# Substitutions in a minibinder against a MEKHLA domain-containing protein

The starting design is a 90-residue helical minibinder with a loop for a tail. It lies against a MEKHLA domain-containing protein from Pseudomonadota. All structures and binding effects described here are computed, and none is measured.

Target: MADPVPAQYFEEETAARIALIADSFERLLRRPLVPHGEDMVTALWEAPCAIVAHGIEADPVFFFGNRVALAAFECDAAGFTTMPSRLSAEEMLRDERQSLLDRVTRDDFINDYGGMRVSATGRRFRIDDAVVWNLIDAQGARHGQAATFTV

Starting binder: MSEEEIDRRIEEAMEKLAEELGVDEEILEELREDPEFVDLFRSFARKAREDLKLGVSDEELSKGFRWLFRASVRLLRYRRGGEEYEPPPI

Folding the sequences together gives this model.
């Protein structure tokens, strides 16, 4: 009786971007994000942890949020994938933000990320010990950034 | 589908939400005038028009705009109260 995978995630270009979420995680963190299988979109959607990702545009918008993430943000995939990632969270101190960016730029991932998020209904919730990683394809090109966290 | 129709629908939604959520007129006026938010809301409306063609319900899109509006109000309130804060990268 689980919510079905949103149809938009199966569009060819989108599905490829979503698969990169898991591929990049495994290359960088040296462990699989989800069990290996042939339908990566479904595996990520159904994962027991929240998984979100945005692109590389100047004001990045989420292109993926799995079932756990959508429940935490109290929204549907259509709404979530119109939201700039910067608007899903409370502001942070500029120096703290710069330190975070330096670490992710240096290492391509961090595993102690956290902070306050704000759901679609205004509910505040905290994430702790989130893993953030850059989405890097086999040719070394960057496609965005993803995070996973427990809710 | 005109840009004028999009702007009209955005204004109607903003006025309804501002009244419902208790957003003061100074904030609402800033949302109307700041190109950052004007462009943001237009981008949402254009994508929503395409999502309707794909079968996304009006209810889902309304929830999305509500979230965007609340988030925009929150950002403006932070800007009025703080100077050394920035949004997180993700």
């Amino acid at each position: 009786m689980a919510d079905p995978v949103p149809a938009q995630y199966f569009e060819e270009e989108t599905a490829a971007r979503i698969a990169l979420i898991a591929d990049s995680f495994e290359r960088l963190l040296r462990r699989p994000l989800v069990p290996h299988g042939e339908d990566m979109v479904t595996a990520l959607w159904e994962a027991p942890c929240a998984i979100v990702a945005h692109g590389i545009e100047a004001d990045p918008v989420f292109f993926f949020g799995n079932r756990v993430a959508l429940a935490a943000f109290e929204c549907d995939a259509a709404g979530f994938t119109t939201m700039p990632s910067r608007l899903s969270a409370e502001e942070m101190l500029r120096d703290e933000r710069q330190s975070l960016l330096d670490r992710v730029t240096r290492d391509d991932f961090i595993n102690d990320y956290g902070g306050m998020r704000v759901s679609a209904t205004g509910r505040r919730f905290r994430i702790d010990d989130a893993v953030v990683w850059n989405l890097i394809d086999a040719q070394g090109a960057r496609h965005g950034q993803a995070a996973t966290f427990t809710v | 589908m005109s840009e004028e129709e999009i702007d009209r629908r955005i204004e109607e939604a903003m006025e309804k939400l501002a009244e419902e959520l208790g957003v003061d007129e100074e904030i609402l006026e800033e949302l109307r005038e700041d190109p950052e938010f004007v462009d943001l809301f237009r981008s949402f409306a254009r994508k929503a028009r395409e999502d309707l063609k794909l079968g996304v319900s009006d209810e889902e899109l309304s929830k999305g705009f509500r979230w965007l509006f609340r988030a925009s109000v929150r950002l403006l309130r932070y800007r009025r109260g703080g100077e050394e804060y920035e949004p997180p990268p993700i």

The binder's third helix runs past target T82, P84 and R86. Its fourth helix sets W67 against target F73, C75, F80 and M83, and offers R70 and R74 to the target backbone. The tail pairs with the backbone at target M92 and R94, then ends with I90 among target H54, V132 and A146.

Each mutant is built from and compared with the template, the best design up to that point.

## W67Y/P89F

Q: What happens with tyrosine at binder position 67 and phenylalanine at 89?

A: The mutant is more likely to bind, by the model, and becomes the template. Y67 gives up tryptophan's contacts with target F73, F80 and S88 but hydrogen-bonds to the backbone of target V118. F89 keeps proline's contacts with target L100 and L101 and also reaches R97, V104 and Y113. The larger ring may cover this mostly hydrophobic patch better, though either substitution could be responsible.

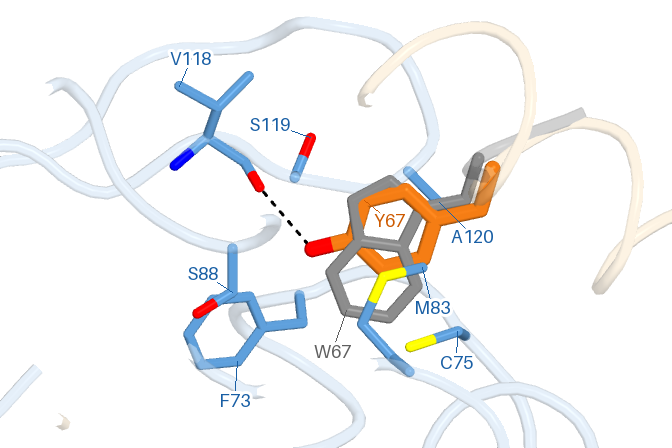
W67Y near target F73, M83 and V118, with the old side chain gray, the new one orange and target residues blue. The close-ups each come from a single predicted structure, whose polar contacts are dashed; a bond that most other predictions lack is treated as absent in the text.

## Y78N/F89I

Q: How do smaller side chains fare at 78 and 89?

A: The pair is predicted to be neutral, and the template stays. N78 loses tyrosine's contact with target E91. I89 lets go of target L100, L101 and V104 but adds a backbone hydrogen bond to target Y113, while binder I90 gains target A147. Gains and losses may cancel.

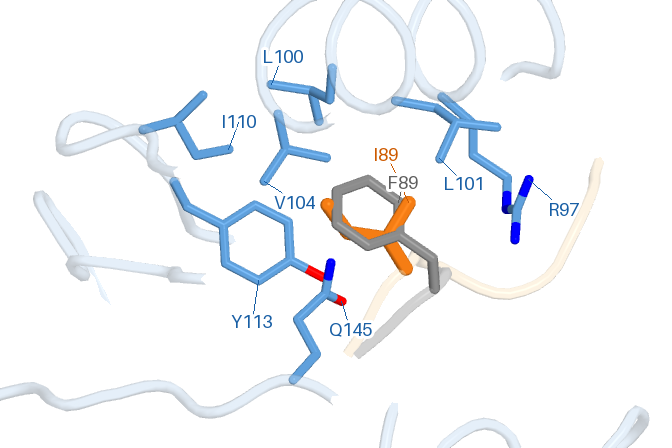
F89I near target R97, L100, L101 and Y113.

## D39S/D51L

Q: What follows from replacing two aspartates in the third helix?

A: This is computed to be favorable, and both substitutions enter the template. Position 39 has no lasting target contact in either form. D51 only grazes target A78, whereas L51 rests against A78 and Q8, and binder L54 now meets that glutamine too. Trading a charge for nonpolar packing plausibly helps, although S39 may contribute indirectly.

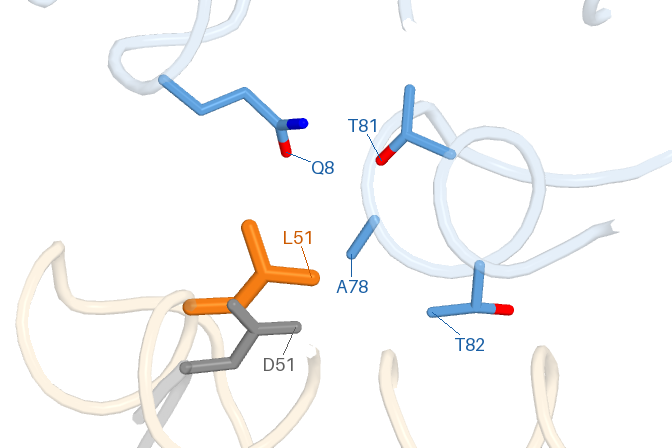
D51L near target Q8 and A78.

## A71R/I90A

Q: What if position 71 grows while the last residue shrinks?

A: The mutant is far less likely to bind, by the model, and cannot be placed reliably. In the template, A71 lies against target L87, where arginine may not fit. Alanine at 90 would also leave much of the space by target H54, Y113 and V132 empty. Either could explain the loss.

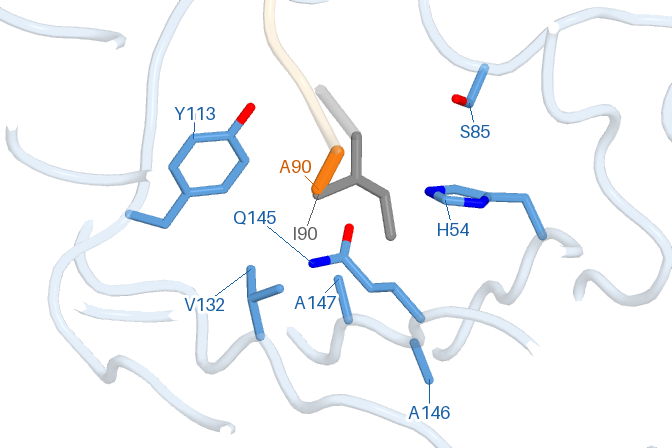
I90A near target H54, Y113, V132 and A146.

## E86Y/P88I

Q: How does the tail respond to tyrosine at 86 and isoleucine at 88?

A: The pair is predicted to be deleterious. E86 forms salt bridges with target R94 and R97 and pairs with the backbone of target M92; Y86 merely leans on R94. Binder E83 and E84 also lose their hydrogen bonds to that arginine. I88 touches target A89 and M92 as proline does, so the missing charge is the likelier cause.

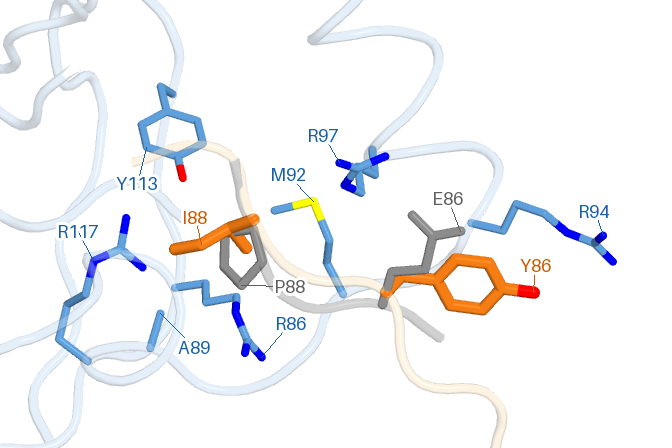
P88I and E86Y near target A89, M92, R94 and R97.

## Y67I/Y85F

Q: What comes of replacing two tyrosines with nonpolar residues?

A: The result is computed to be strongly unfavorable, with no dependable placement. Isoleucine lacks both the ring that Y67 lays on target C75 and M83 and its hydroxyl. Y85, beside target E91, M92 and L93, loses only a hydroxyl. Position 67 changes more, but the effects are not separated.

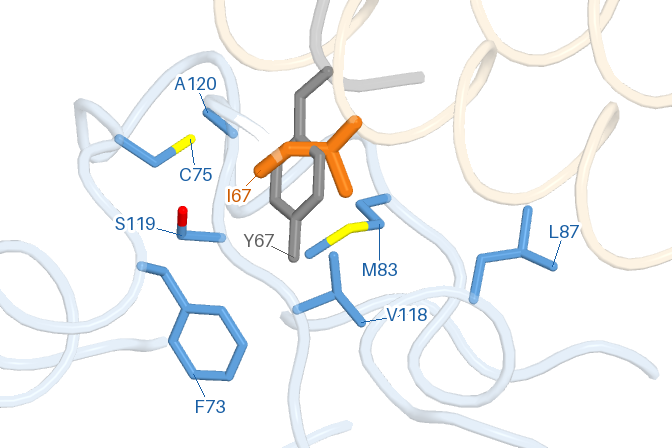
Y67I near target C75, M83, V118 and A120.

## R70N/I90L

Q: What do asparagine at 70 and leucine at 90 do?

A: By the model, this mutant is less likely to bind. R70 lies on target T121 and hydrogen-bonds to its backbone, while the shorter N70 just brushes target A120. L90 keeps most of isoleucine's contacts, trading packing on target Y113 for A147. The lost reach at 70 seems the better explanation.

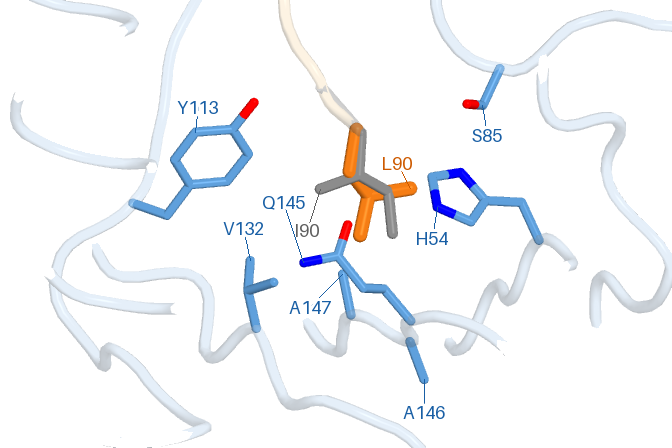
I90L near target H54, Y113, V132 and A147.

## R70Q/E83R

Q: What if arginine leaves position 70 and appears at 83?

A: The pair is predicted to be strongly deleterious, and the binding position becomes uncertain. Glutamine may fail to reproduce arginine's bond to target T121. The backbone of E83 bonds to target R94, so R83 would bring like charges close together.

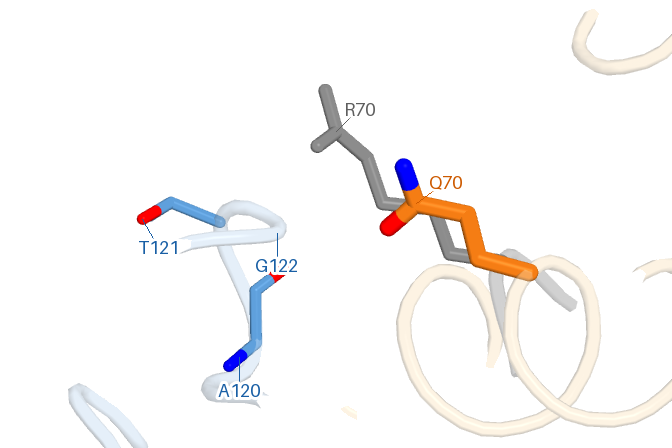
R70Q near target A120, T121 and G122.

## F44E/E86K

Q: How do glutamate at 44 and lysine at 86 fare?

A: The mutant is much less likely to bind, by the model, and has no trustworthy pose. Glutamate puts a charge where F44 rests on target T82. Lysine reverses the charge that pairs with target R94 and R97, probably turning attraction into repulsion.

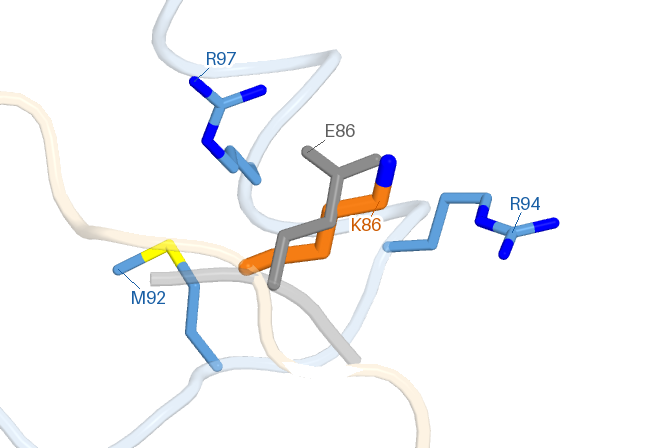
E86K near target M92, R94 and R97.

## R74K/L75V

Q: What is the effect of two conservative substitutions in the fourth helix?

A: It is computed to be very unfavorable, and no reliable complex emerges. R74 hydrogen-bonds to the backbone of target L87 and lies on V118, while binder L75 packs against that same target leucine. Lysine lacks arginine's flat, branched head, and valine is shorter and less suited to helices, so both may loosen the fit.

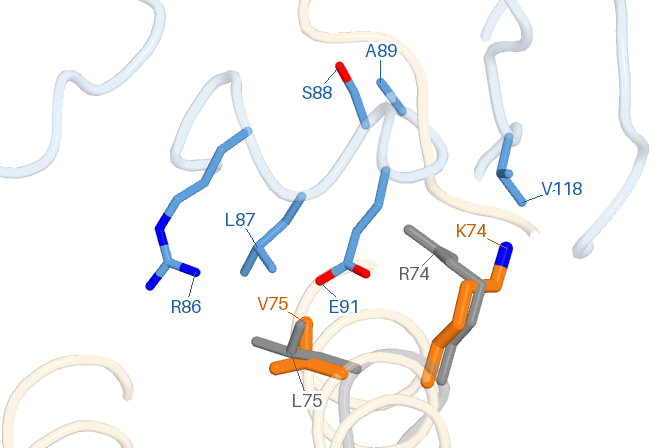
R74K and L75V near target L87 and V118, with the mutant laid onto the earlier design's pose.

## E36F/E84K

Q: What happens when two glutamates give way to phenylalanine and lysine?

A: The model makes binding far less likely. F36 touches target D59 and R86 but cannot form the salt bridge that E36 makes with that arginine. K84 keeps the backbone bond to target R94, yet brings a positive charge near it. Poorer charge matching may be to blame.

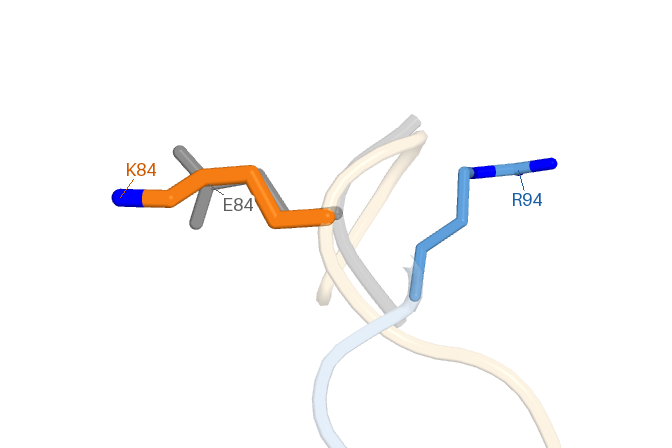
E84K near target R94.

## V56M/E84D

Q: What about methionine at 56 and aspartate at 84?

A: These are predicted to be strongly deleterious together. M56 still touches target A78, and D84 retains both the negative charge and the backbone bond to target R94. The contacts do not explain the drop.

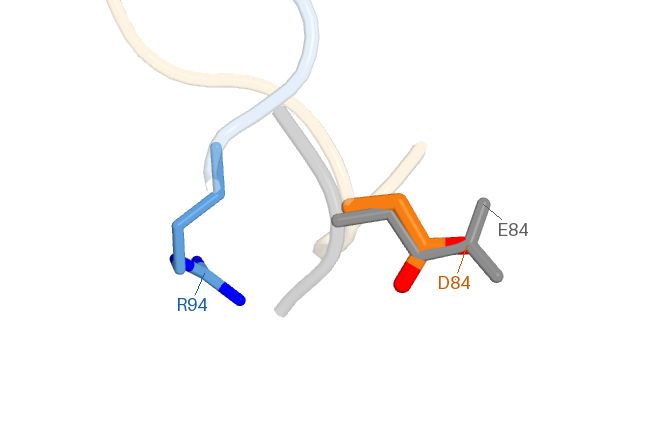
E84D near target R94.

## K47M/R70Y

Q: How does the binder respond to losing positive charges at 47 and 70?

A: The pair is computed to be highly unfavorable, leaving the pose unresolved. K47 lies along target T81 and T82, packing that methionine might imitate. A rigid tyrosine seems less able to copy R70's bond to target T121, though neither substitution is tested alone.

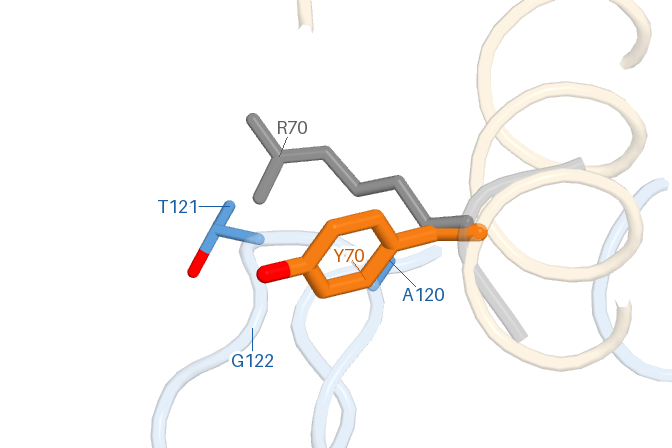
R70Y near target A120, T121 and G122, with the mutant laid onto the earlier design's pose.

## E86I/I90E

Q: What if the tail's glutamate at 86 and isoleucine at 90 swap places?

A: This mutant is far less likely to bind, by the model. I86 still touches target R94 and R97 but makes no salt bridges. E90 holds none of isoleucine's contacts around target H54 and V132, perhaps because burying a charge there is costly. Binder E83 and E84 also lose their bonds to target R94.

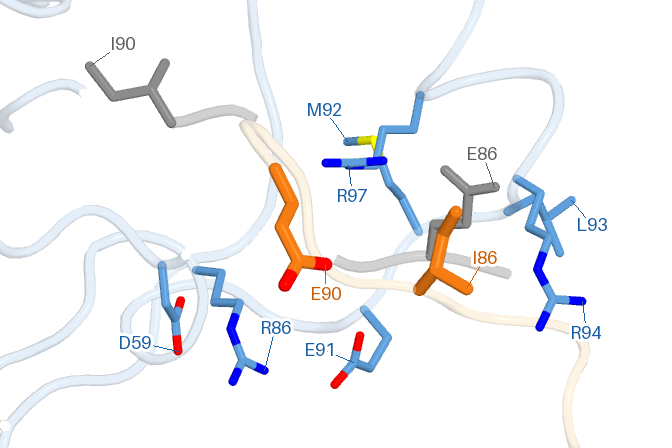
I90E and E86I with target M92, R94 and R97, the old binder laid onto the new pose.

## R70N/V73I

Q: How does asparagine at 70 fare alongside isoleucine at 73?

A: The combination is predicted to be deleterious. N70 again loses the bond to target T121, and binder L51 slips off target Q8. Neither valine nor isoleucine at 73 holds a target contact. Both R70N mutants decline, which suggests that arginine's reach matters.

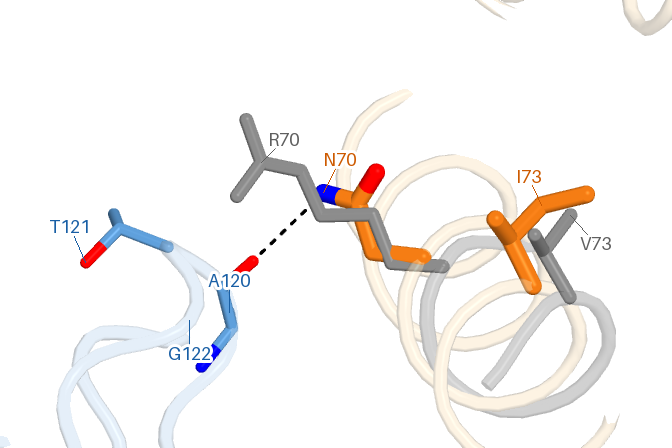
R70N and V73I with target A120, T121 and G122.

## Y67W/P87L

Q: What happens when tryptophan returns to 67 and leucine replaces proline at 87?

A: The pair is predicted to be beneficial and becomes the template. W67 gives up the bond to target V118 but regains target F73 and F80. L87 keeps proline's contact with target R86 and the backbone bond to R97, and adds packing on E91. Broader packing at either site may account for the gain. Tyrosine at 67 is evidently dispensable here, hinting that F89 drove the first improvement.

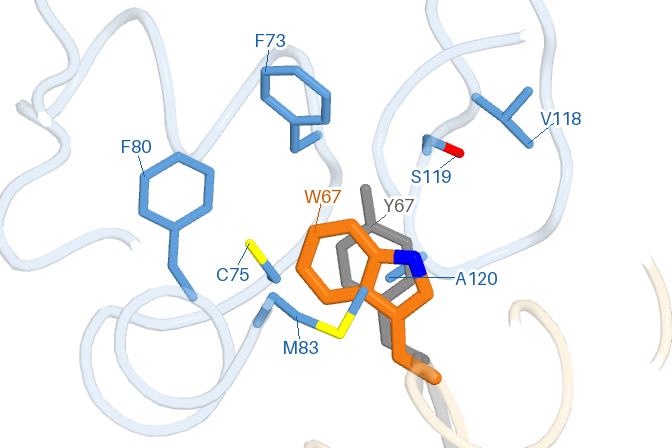
Y67W near target F73, C75, F80 and M83.

## L54A/E86Y

Q: What do alanine at 54 and tyrosine at 86 do to this template?

A: They are computed to be strongly unfavorable. A54 loses leucine's contacts with target Q8 and E11. Y86 keeps the backbone bond to target M92 but forfeits the salt bridges to R94 and R97, and binder E83 and E84 again release target R94. Both losses may contribute.

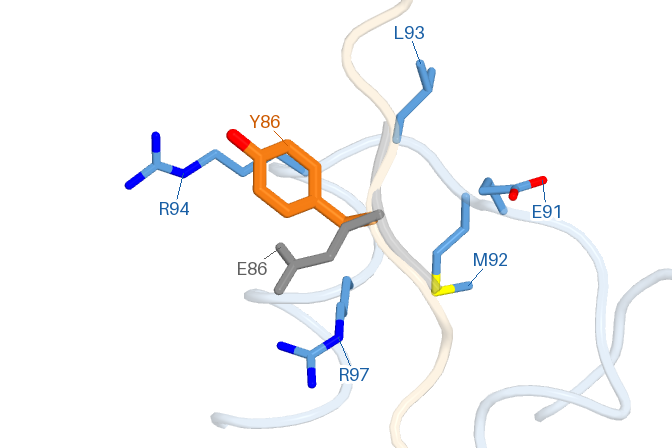
E86Y near target M92, R94 and R97.

## The final design

The best design is the Y67W/P87L mutant, which differs from the start by D39S/D51L/P87L/P89F. By the model, it is far more likely to bind than the starting design, and its interface is predicted with confidence.

Final binder: MSEEEIDRRIEEAMEKLAEELGVDEEILEELREDPEFVSLFRSFARKARELLKLGVSDEELSKGFRWLFRASVRLLRYRRGGEEYELPFI

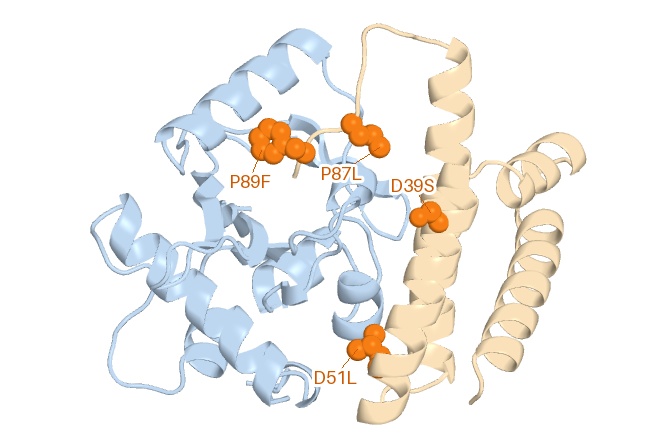
The whole final complex, with the target pale blue, the binder pale orange and side chains that differ from the start as orange spheres.

## What this target wants

Because substitutions come in pairs, preferences at single positions are inferences.

In the fourth helix, the predictions favor a large aromatic at 67 against target C75 and M83, and arginines at 70 and 74 to reach the target backbone at T121 and L87. They also favor keeping a small A71 and a hydrophobic L75 against target L87.

In the tail, they favor glutamate at 86 between target R94 and R97, and isoleucine at 90 by target H54 and V132. The best design adds leucine at 87 and phenylalanine at 89, although isoleucine at 89 appears tolerated. In the third helix, they favor E36 opposite target R86, F44 on target T82, and leucines at 51 and 54 by target Q8.

The predictions argue against positive charges near target R94 and R97, a tiny or charged residue at 90, and replacing R70. Even conservative pairs such as R74K/L75V and V56M/E84D fare badly, so similar chemistry alone does not preserve predicted binding.